# Worked Steps in Binder Design Against an Hsp20 Chaperone

The target is the molecular chaperone Hsp20 from Thermoanaerobaculum; the sequence shown may be one domain of it.

Target sequence: MRELDWHVFRELESLSERMQALLESAFLAPSRLTSGAVTFPPVDVYETDSEVVVEAELPGVAAQDLHVELEGERLVIFGVMGSDSGDAEETLLRMERPRGRFHRVVPLPSPVVPPFEATLSRGVLAVRLPKPRGSARSIHIAREAT

Starting binder sequence: SRMLARFEKLSDADKEIFLAYVDRHERGDDPMLSLMEINYVLADSPEEKRKWMDYISQYYEYRAKYLNQ

The predicted pose of the binder on its target:
């Protein structure tokens, strides 16, 4: 059965503390990493006891122009927005809507197992990804005596 | 160890998730990412979970932009 040596916990804790200090130093502050990066499409990620749900706002994107793939424990949402052929008689006077190809990587808060469901309704993509079933496995921690 | 105490309070499902992330960390594929994931599963408040998920999301974006991954 899986058994973790308590030295592993100590090592991970030390590494984690150093990592957190680095992230908090403002050189790699999370808010600065997202301020000019790939933030389209907007997504929400939430989880329940049994599943992870990813919701992405993709107004006007047709299903044939939208692709969703699971790569490891990250969901990749990509495609093209504004691919409908335009009316040649149109003059665009203001262009504020997102246009062109998009590619969004969404990390997942847990491992997931099939079956996966994806629905696109009213411009919102909802992807449902079941979590592995928990079991009352005997998970034993090997502890240092003393 | 604070990490061990948090692990022991996890549900059985979350303990298995933690063990999967430790396995990934030991393989060394992306040790910064796996450490963030470990902290996410151990987080004991919604606010802390949101903080770690925000770090993870931004790390993926940083990797894609600056490390070509």
């Amino acid at each position: 059965m899986r058994e973790l040596d308590w030295h592993v916990f100590r090592e991970l804790e030390s590494l984690s503390e150093r990592m957190q200090a680095l992230l908090e130093s403002a050189f790699l502050a999370p808010s600065r990493l997202t301020s000019g990066a790939v933030t389209f499409p907007p997504v929400d990620v939430y989880e329940t006891d049994s599943e992870v749900v990813v919701e992405a706002e993709l107004p006007g994107v047709a299903a044939q122009d939208l692709h969703v793939e699971l790569e490891g424990e990250r969901l990749v949402i990509f495609g093209v927005m504004g691919s409908d052929s335009g009316d040649a008689e149109e003059t665009l006077l203001r262009m504020e809507r997102p246009r062109g190809r998009f590619h969004r990587v969404v990390p997942l808060p847990s491992p997931v197992v099939p079956p996966f469901e994806a629905t696109l309704s009213r411009g919102v993509l909802a992807v449902r990804l079941p979590k592995p079933r928990g079991s009352a496995r005997s998970i034993h921690i090997a502890r240092e005596a003393t | 160890s604070r990490m061990l105490a948090r692990f022991e309070k996890l549900s059985d499902a979350d303990k298995e998730i933690f063990l999967a992330y430790v396995d990934r960390h030991e393989r060394g594929d992306d040790p910064m990412l796996s450490l963030m994931e470990i902290n996410y599963v151990l987080a004991d408040s919604p606010e802390e979970k949101r903080k770690w998920m925000d770090y993870i999301s931004q790390y993926y974006e940083y990797r894609a932009k600056y490390l070509n991954q």

Nothing here was measured in a laboratory: the structures and the outcomes alike are computed predictions.

## 1. Histidine in place of Leu19

**Problem.** The starting design is the first parent. Its Leu19, on the binder's second helix, packs against the target's Arg2, Leu4 and Ile139. The edit puts histidine in place of Leu19. With respect to the target, is this variant predicted to be an improvement on the parent?

**Solution.** No, a step backward is predicted, and the parent stays. The model does not settle on a placement for the variant, so no new contacts can be read. A likely reason is that histidine is more polar than leucine and suits the greasy Leu4 and Ile139 less well.

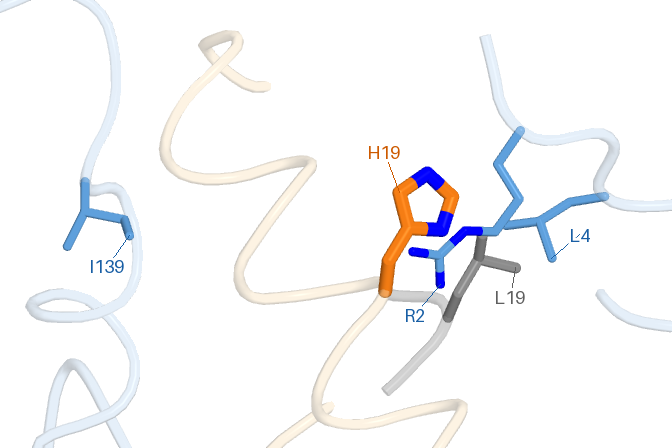
Histidine in place of the binder's Leu19, near target residues Arg2, Leu4 and Ile139, with the old side chain gray, the new one orange and the target's residues blue. The close-ups each come from a single predicted structure, whose polar contacts are dashed; the text follows the consensus of the predictions, so the two can differ.

## 2. Leucine in place of Glu16, methionine in place of Asn39

**Problem.** Glu16, on the binder's second helix, packs on the target's Arg137 and forms a salt bridge with it. Asn39, on the third helix, hydrogen-bonds to the target's Ser16. This step replaces both, with leucine and methionine respectively. Before the pair goes on the order sheet: is it predicted to hurt binding to the target?

**Solution.** Yes, binding is predicted to suffer, and the parent is kept. The variant's pose is too uncertain to show what replaces the old contacts. Neither new side chain can form a salt bridge or a side-chain hydrogen bond, which may explain the loss, though the two edits cannot be judged separately.

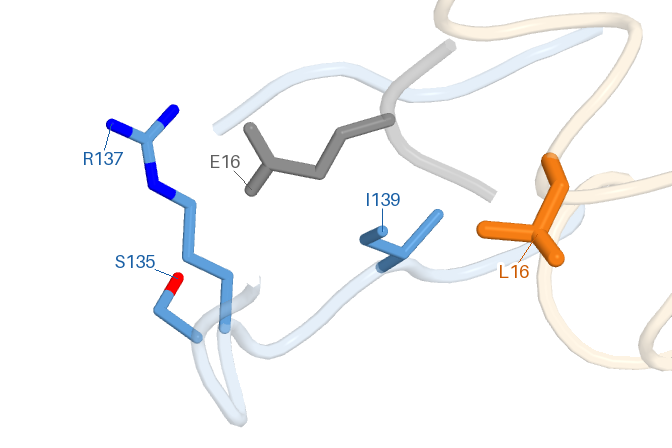
Leucine in place of the binder's Glu16, laid onto the parent's pose, with target residues Ser135, Arg137 and Ile139.

## 3. Leucine in place of Phe18

**Problem.** Phe18 sits on the binder's second helix and packs against the target's Phe9, ring near ring. The edit puts leucine in place of Phe18, which keeps the position greasy but removes the aromatic ring. Does it disrupt the binder's predicted association with the target?

**Solution.** Yes, association is predicted to be disrupted, so the parent is unchanged. No reliable contacts are available for Leu18. The loss of an aromatic partner for Phe9 is a plausible cause, since greasiness alone does not appear to be enough here.

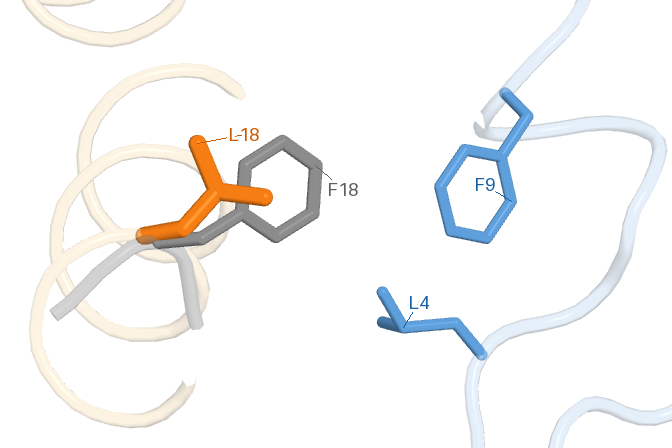
Leucine in place of the binder's Phe18, laid onto the parent's pose, with target residues Leu4 and Phe9.

## 4. Valine in place of Leu4, aspartate in place of Tyr40

**Problem.** Leu4, on the binder's first helix, packs on the target's Phe9 and Ile141. Tyr40, on the third helix, packs on the target's Glu47 and Pro109 and also hydrogen-bonds to Glu47. The step trims the first to valine and turns the second into aspartate. How are these edits predicted to change affinity for the target?

**Solution.** They probably lower it, and the parent carries on without them. The modelled complex is not firm enough to list new contacts. Aspartate would bring a negative charge towards the negative Glu47, a likely source of trouble, but valine's share in the result is unknown.

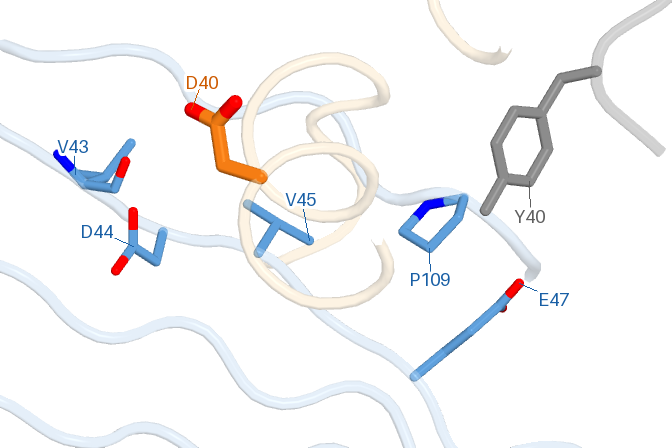
Aspartate in place of the binder's Tyr40, laid onto the parent's pose, with target residues Val43, Asp44, Val45, Glu47 and Pro109.

## 5. Asparagine in place of Lys49

**Problem.** Lys49 lies on the binder's fourth helix, at the edge of the interface, where it only grazes the target's Glu47. The edit puts asparagine in place of Lys49, giving up the positive charge. Is the variant predicted to bind the target better or worse than the parent?

**Solution.** Worse; binding is predicted to drop, and lysine stays in the parent. Where Asn49 would settle is unclear. Losing a positive charge near the negative Glu47 may contribute, but the original contact is so light that it does not fully explain the result.

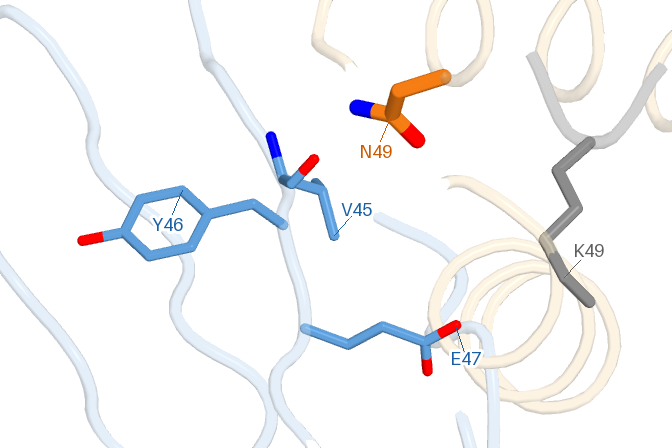
Asparagine in place of the binder's Lys49, laid onto the parent's pose, with target residues Val45, Tyr46 and Glu47.

## 6. Methionine in place of Leu35

**Problem.** Leu35, on the binder's third helix, packs on the target's Leu15 and Met19. The edit puts methionine in place of Leu35, exchanging a branched greasy side chain for a longer, more flexible one. With respect to the target, is this predicted to be an improvement on the parent?

**Solution.** No, the prediction is a step backward, and the parent keeps Leu35. The model offers no dependable view of the new contacts. Since both residues are greasy, polarity is not the issue; a difference in shape is the likelier one.

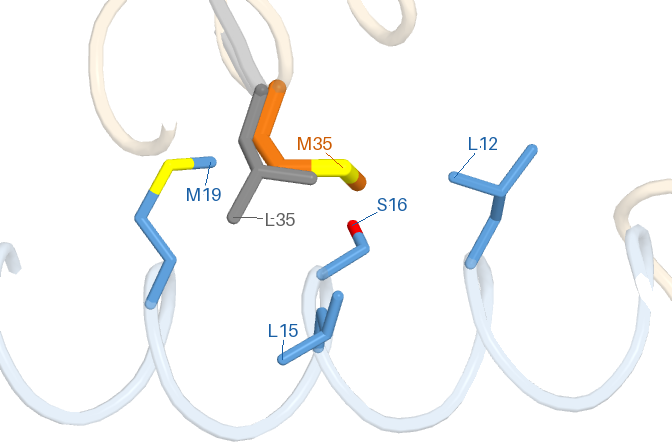
Methionine in place of the binder's Leu35, with target residues Leu12, Leu15, Ser16 and Met19.

## 7. Phenylalanine in place of Tyr21, threonine in place of Glu61

**Problem.** Tyr21, on the binder's second helix, packs on the target's Pro111, and its side chain hydrogen-bonds to the backbone of the target's Pro109 and Ser110. Glu61, on the fourth helix, makes only slight contact with the target's Leu33, Ala37 and Val38. The step replaces them with phenylalanine and threonine. Is the pair predicted to hurt binding to the target?

**Solution.** Yes, binding is predicted to suffer, and neither edit enters the parent. The variant's contacts remain unresolved. Phenylalanine keeps the ring but has no hydroxyl, so it cannot make the side-chain hydrogen bonds; that is a reasonable suspect, though threonine's effect is not isolated.

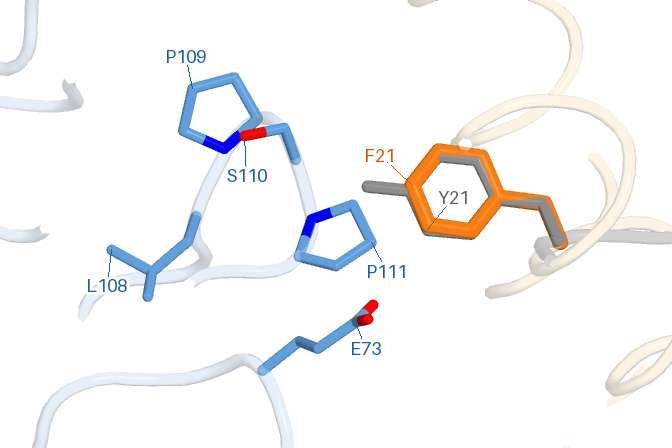
Phenylalanine in place of the binder's Tyr21, laid onto the parent's pose, with target residues Glu73, Leu108, Pro109, Ser110 and Pro111.

## 8. Leucine in place of Met3, glutamate in place of Asp12

**Problem.** Met3, on the binder's first helix, packs on the target's Phe9, Leu12 and Glu13. Asp12, on the second helix, packs on the target's Ala136. Both edits are conservative: leucine for Met3 stays greasy, and glutamate for Asp12 stays negative. Do they disrupt the predicted association with the target?

**Solution.** Yes, association is predicted to be disrupted, and the parent stands. No trustworthy placement emerges for either new residue. The character of both side chains is preserved, so the contacts do not explain the result.

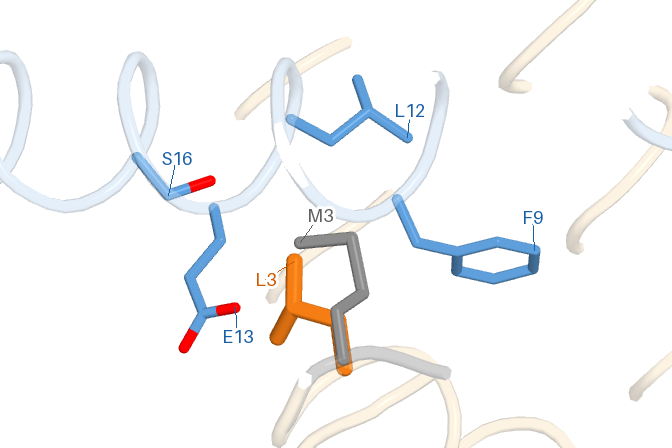
Leucine in place of the binder's Met3, with target residues Phe9, Leu12, Glu13 and Ser16.

## 9. Valine in place of Trp52, tryptophan in place of Ser57

**Problem.** Both positions are on the binder's fourth helix. Trp52 packs broadly on the target's Met19, Gln20 and Leu23, while Ser57 only brushes Pro107. The step puts valine at 52 and tryptophan at 57. How is this predicted to change affinity for the target?

**Solution.** It probably lowers it, and the parent keeps Trp52 and Ser57. The new contacts cannot be assigned with confidence. Valine offers far less surface than tryptophan to cover three target residues, which may matter most, but the bulky residue at 57 could also be at fault.

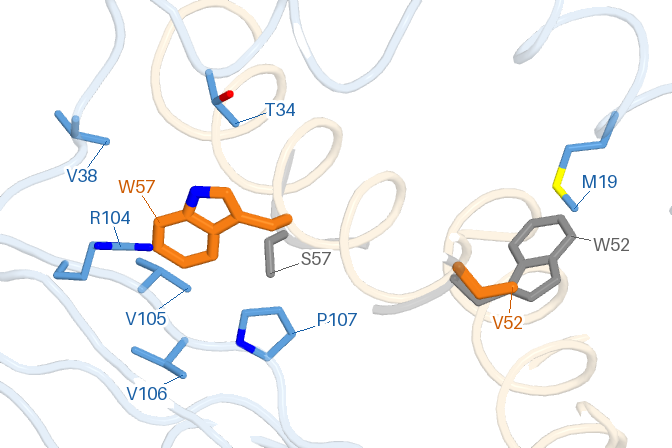
Valine in place of the binder's Trp52 and tryptophan in place of Ser57, laid onto the parent's pose, with target residues Met19, Thr34, Val38, Arg104, Val105, Val106 and Pro107.

## 10. Glutamine in place of Ala13, glutamate in place of Lys65

**Problem.** Ala13, on the binder's second helix, lightly touches the target's Gly134. Lys65, on the fourth helix, has no steady contact with the target. The step installs glutamine at 13 and glutamate at 65. Is the variant predicted to bind the target better or worse than the parent?

**Solution.** Neither; it is predicted to be about the same, and the parent is not replaced. Gln13 grazes the target's Lys131 and Pro132, and Glu65 grazes Ser35. Elsewhere, Tyr21 loses its hydrogen bond to the backbone of Ser110. Such slight new touches plausibly add little.

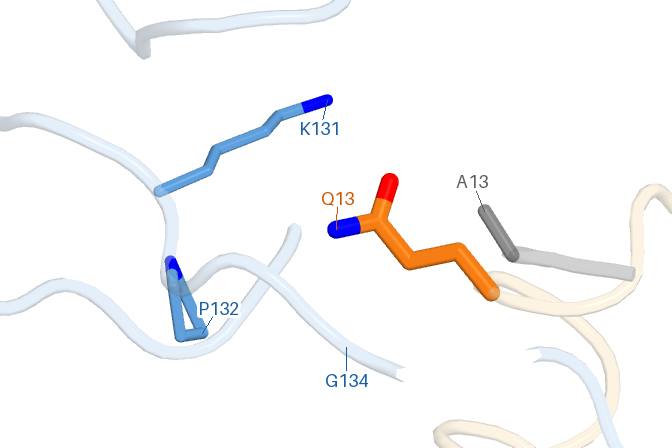
Glutamine in place of the binder's Ala13, with target residues Lys131, Pro132 and Gly134.

## 11. Lysine in place of Glu37, tryptophan in place of Tyr55

**Problem.** Glu37, on the binder's third helix, sits close to the target's Glu73, negative facing negative. Tyr55, on the fourth helix, packs on the target's Leu23 and Pro30. The step puts lysine at 37 and tryptophan at 55. With respect to the target, is the pair predicted to be an improvement on the parent?

**Solution.** Yes, a large improvement is predicted, and both edits join the parent. Lys37 now forms a salt bridge with Glu73, and Trp55 packs on Gln20, Leu23 and Glu24. The binder's Lys51 gains a salt bridge with Glu24. Tyr21 exchanges its hydrogen bonds to the backbone of Pro109 and Ser110 for one to Glu73, and Glu26 loses its salt bridge with Arg2. Turning a repulsion into an attraction is a likely help, but the two edits' shares are not separated.

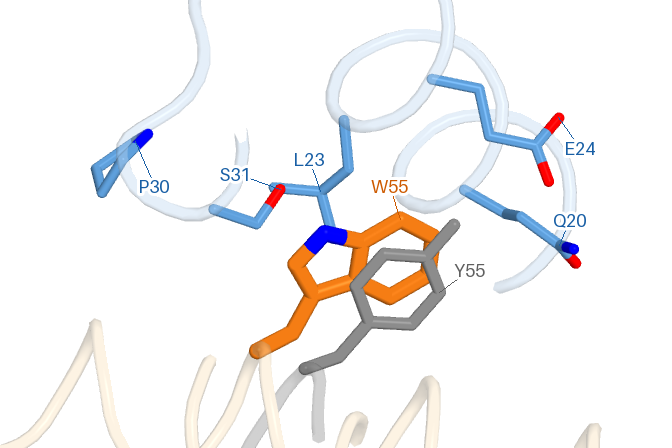
Tryptophan in place of the binder's Tyr55, with target residues Gln20, Leu23, Glu24, Pro30 and Ser31.

## 12. Asparagine in place of Asp23, leucine in place of Tyr60

**Problem.** In the new parent, Asp23 on the binder's second helix makes only marginal contact with the target's Arg2. Tyr60, on the fourth helix, packs on Arg74 and Pro107. The step puts asparagine at 23 and leucine at 60. Is it predicted to hurt binding to the target?

**Solution.** Yes, binding is predicted to suffer, and the parent keeps both original residues. Asn23 has no steady contact, and Leu60 retains Pro107 but loses Arg74. Tyr21 also loses its hydrogen bond to Glu73, while Asp12 regains packing on Ala136. The smaller, non-aromatic Leu60 covers less of the target, a possible reason, though the paired edit leaves this open.

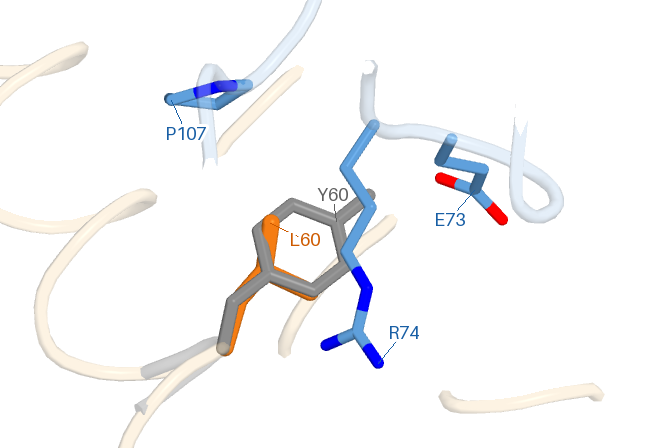
Leucine in place of the binder's Tyr60, with target residues Glu73, Arg74 and Pro107.

## 13. Isoleucine in place of Ala20, phenylalanine in place of His25

**Problem.** Both positions are on the binder's second helix. Ala20 has no steady contact with the target, and His25 packs on Leu12. The step puts isoleucine at 20 and phenylalanine at 25. Does it disrupt the predicted association with the target?

**Solution.** No, association is predicted to be promoted, and both edits join the parent. Ile20 packs on Pro111, and Phe25 packs on Leu12 and Leu15. Trp52 again packs on Leu23, while Val22 loses Leu12 and Asp14 comes near the like-charged Asp49. The added greasy surface against greasy target residues probably helps, with credit shared between the edits.

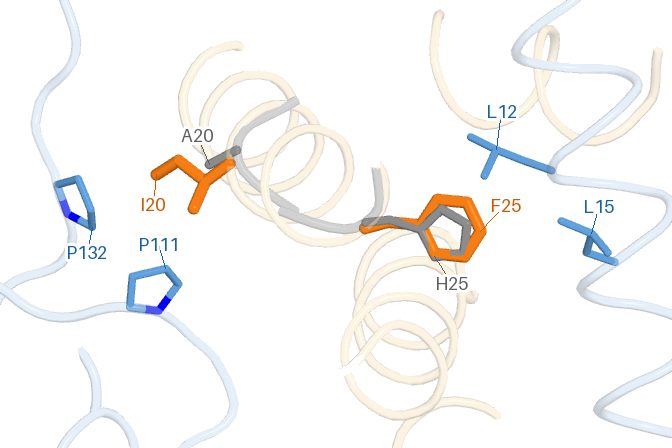
Phenylalanine in place of the binder's His25 and isoleucine in place of Ala20, with target residues Leu12, Leu15, Pro111 and Pro132.

## 14. Alanine in place of Ile38, asparagine in place of Tyr40

**Problem.** Both positions are on the binder's third helix. Ile38 lightly touches the target's Leu12. Tyr40 packs on Glu47 and Pro109 and hydrogen-bonds to Glu47. The step puts alanine at 38 and asparagine at 40. How is it predicted to change affinity for the target?

**Solution.** It probably lowers it, by a large margin, and the parent is retained. The variant's contacts are not defined well enough to describe. Asparagine is polar but lacks tyrosine's large ring, so lost packing is a fair inference; how much alanine adds to the damage is unknown.

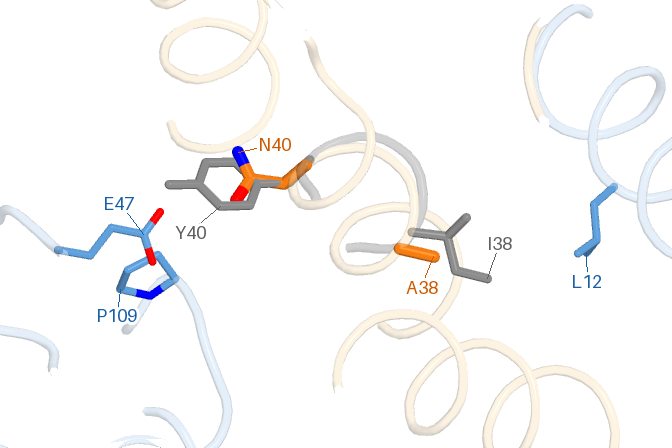
Asparagine in place of the binder's Tyr40 and alanine in place of Ile38, laid onto the parent's pose, with target residues Leu12, Glu47 and Pro109.

## 15. Threonine in place of Ala13

**Problem.** Ala13, on the binder's second helix, now just reaches the target's Asp49. The edit puts threonine in place of Ala13, alone this time, adding a little bulk and a hydroxyl. Is the variant predicted to bind the target better or worse than the parent?

**Solution.** Better; binding is predicted to improve, and Thr13 joins the parent. It packs on the target's Asp49 and Lys131, where alanine had only a marginal touch. The fuller contact is the likely reason, and it fits step 10, where glutamine at this position merely grazed its neighbors.

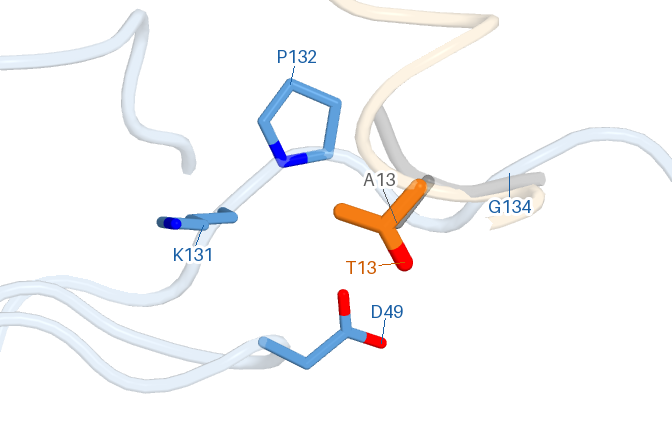
Threonine in place of the binder's Ala13, with target residues Asp49, Lys131, Pro132 and Gly134.

## 16. Glutamine in place of Leu4, leucine in place of Met36

**Problem.** Leu4, on the binder's first helix, packs on the target's Phe9 and Ile141. Met36, on the third helix, packs on Met19 and Leu23. The step puts glutamine at 4 and leucine at 36. With respect to the target, is it predicted to be an improvement on the parent?

**Solution.** No, a large step backward is predicted, and the parent stays. Gln4 keeps Phe9 but loses Ile141; Leu36 keeps Met19 but loses Leu23. Ser1 loses its hydrogen bond to Glu13, and Phe7 and Lys15 both lose Ile139. New packing by Lys15 and Leu19 on Met1, and by Val22 on Leu4, does not make up for this. A polar glutamine beside greasy Ile141 is a likely weakness, but the edits are not separated.

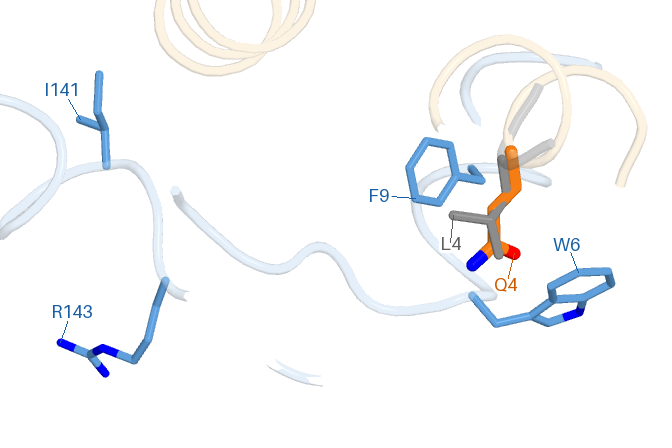
Glutamine in place of the binder's Leu4, with target residues Trp6, Phe9, Ile141 and Arg143.

## The final design

The best design overall is the parent left by step 15. It carries Thr13, Ile20, Phe25, Lys37 and Trp55, and it is predicted to bind far better than the starting design.

Final binder sequence: SRMLARFEKLSDTDKEIFLIYVDRFERGDDPMLSLMKINYVLADSPEEKRKWMDWISQYYEYRAKYLNQ

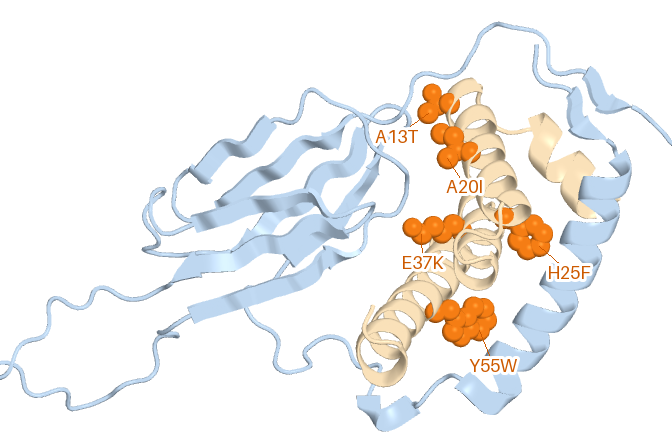
The whole final complex, with the target pale blue, the binder pale orange and the side chains that differ from the start shown as orange spheres.

## What this target wants from a binder

The predictions favor a greasy, well-fitted core. Binder positions 4 and 19 face the target's Leu4, Phe9, Ile139 and Ile141 and do best with leucine. Phenylalanine suits position 18, against Phe9, and leucine suits position 35, against Leu15 and Met19. Even a greasy substitute at 18 or 35 is predicted to cost binding. Phenylalanine at 25 and isoleucine at 20 look favorable, though they were tried only together.

Broad aromatic residues appear to suit the fourth helix: tryptophan at 52 and 55, over Gln20 and Leu23, and tyrosine at 60, over Arg74 and Pro107. Tyrosine also seems best at 21 and 40, where it combines packing with hydrogen bonding. The evidence at all five positions comes from paired edits, so it is suggestive rather than settled.

Charge should complement the target. Lysine at 37 pairs with Glu73, and lysine at 49, near Glu47, is better kept. Glutamate at 16 matches Arg137, though that lesson too rests on a pair. At 13, a small threonine that packs on Asp49 and Lys131 is favored over alanine.

What to avoid, on these predictions, is polar side chains against the greasy patch, negative charge facing Glu47 or Glu73, and trimming of the large aromatic residues.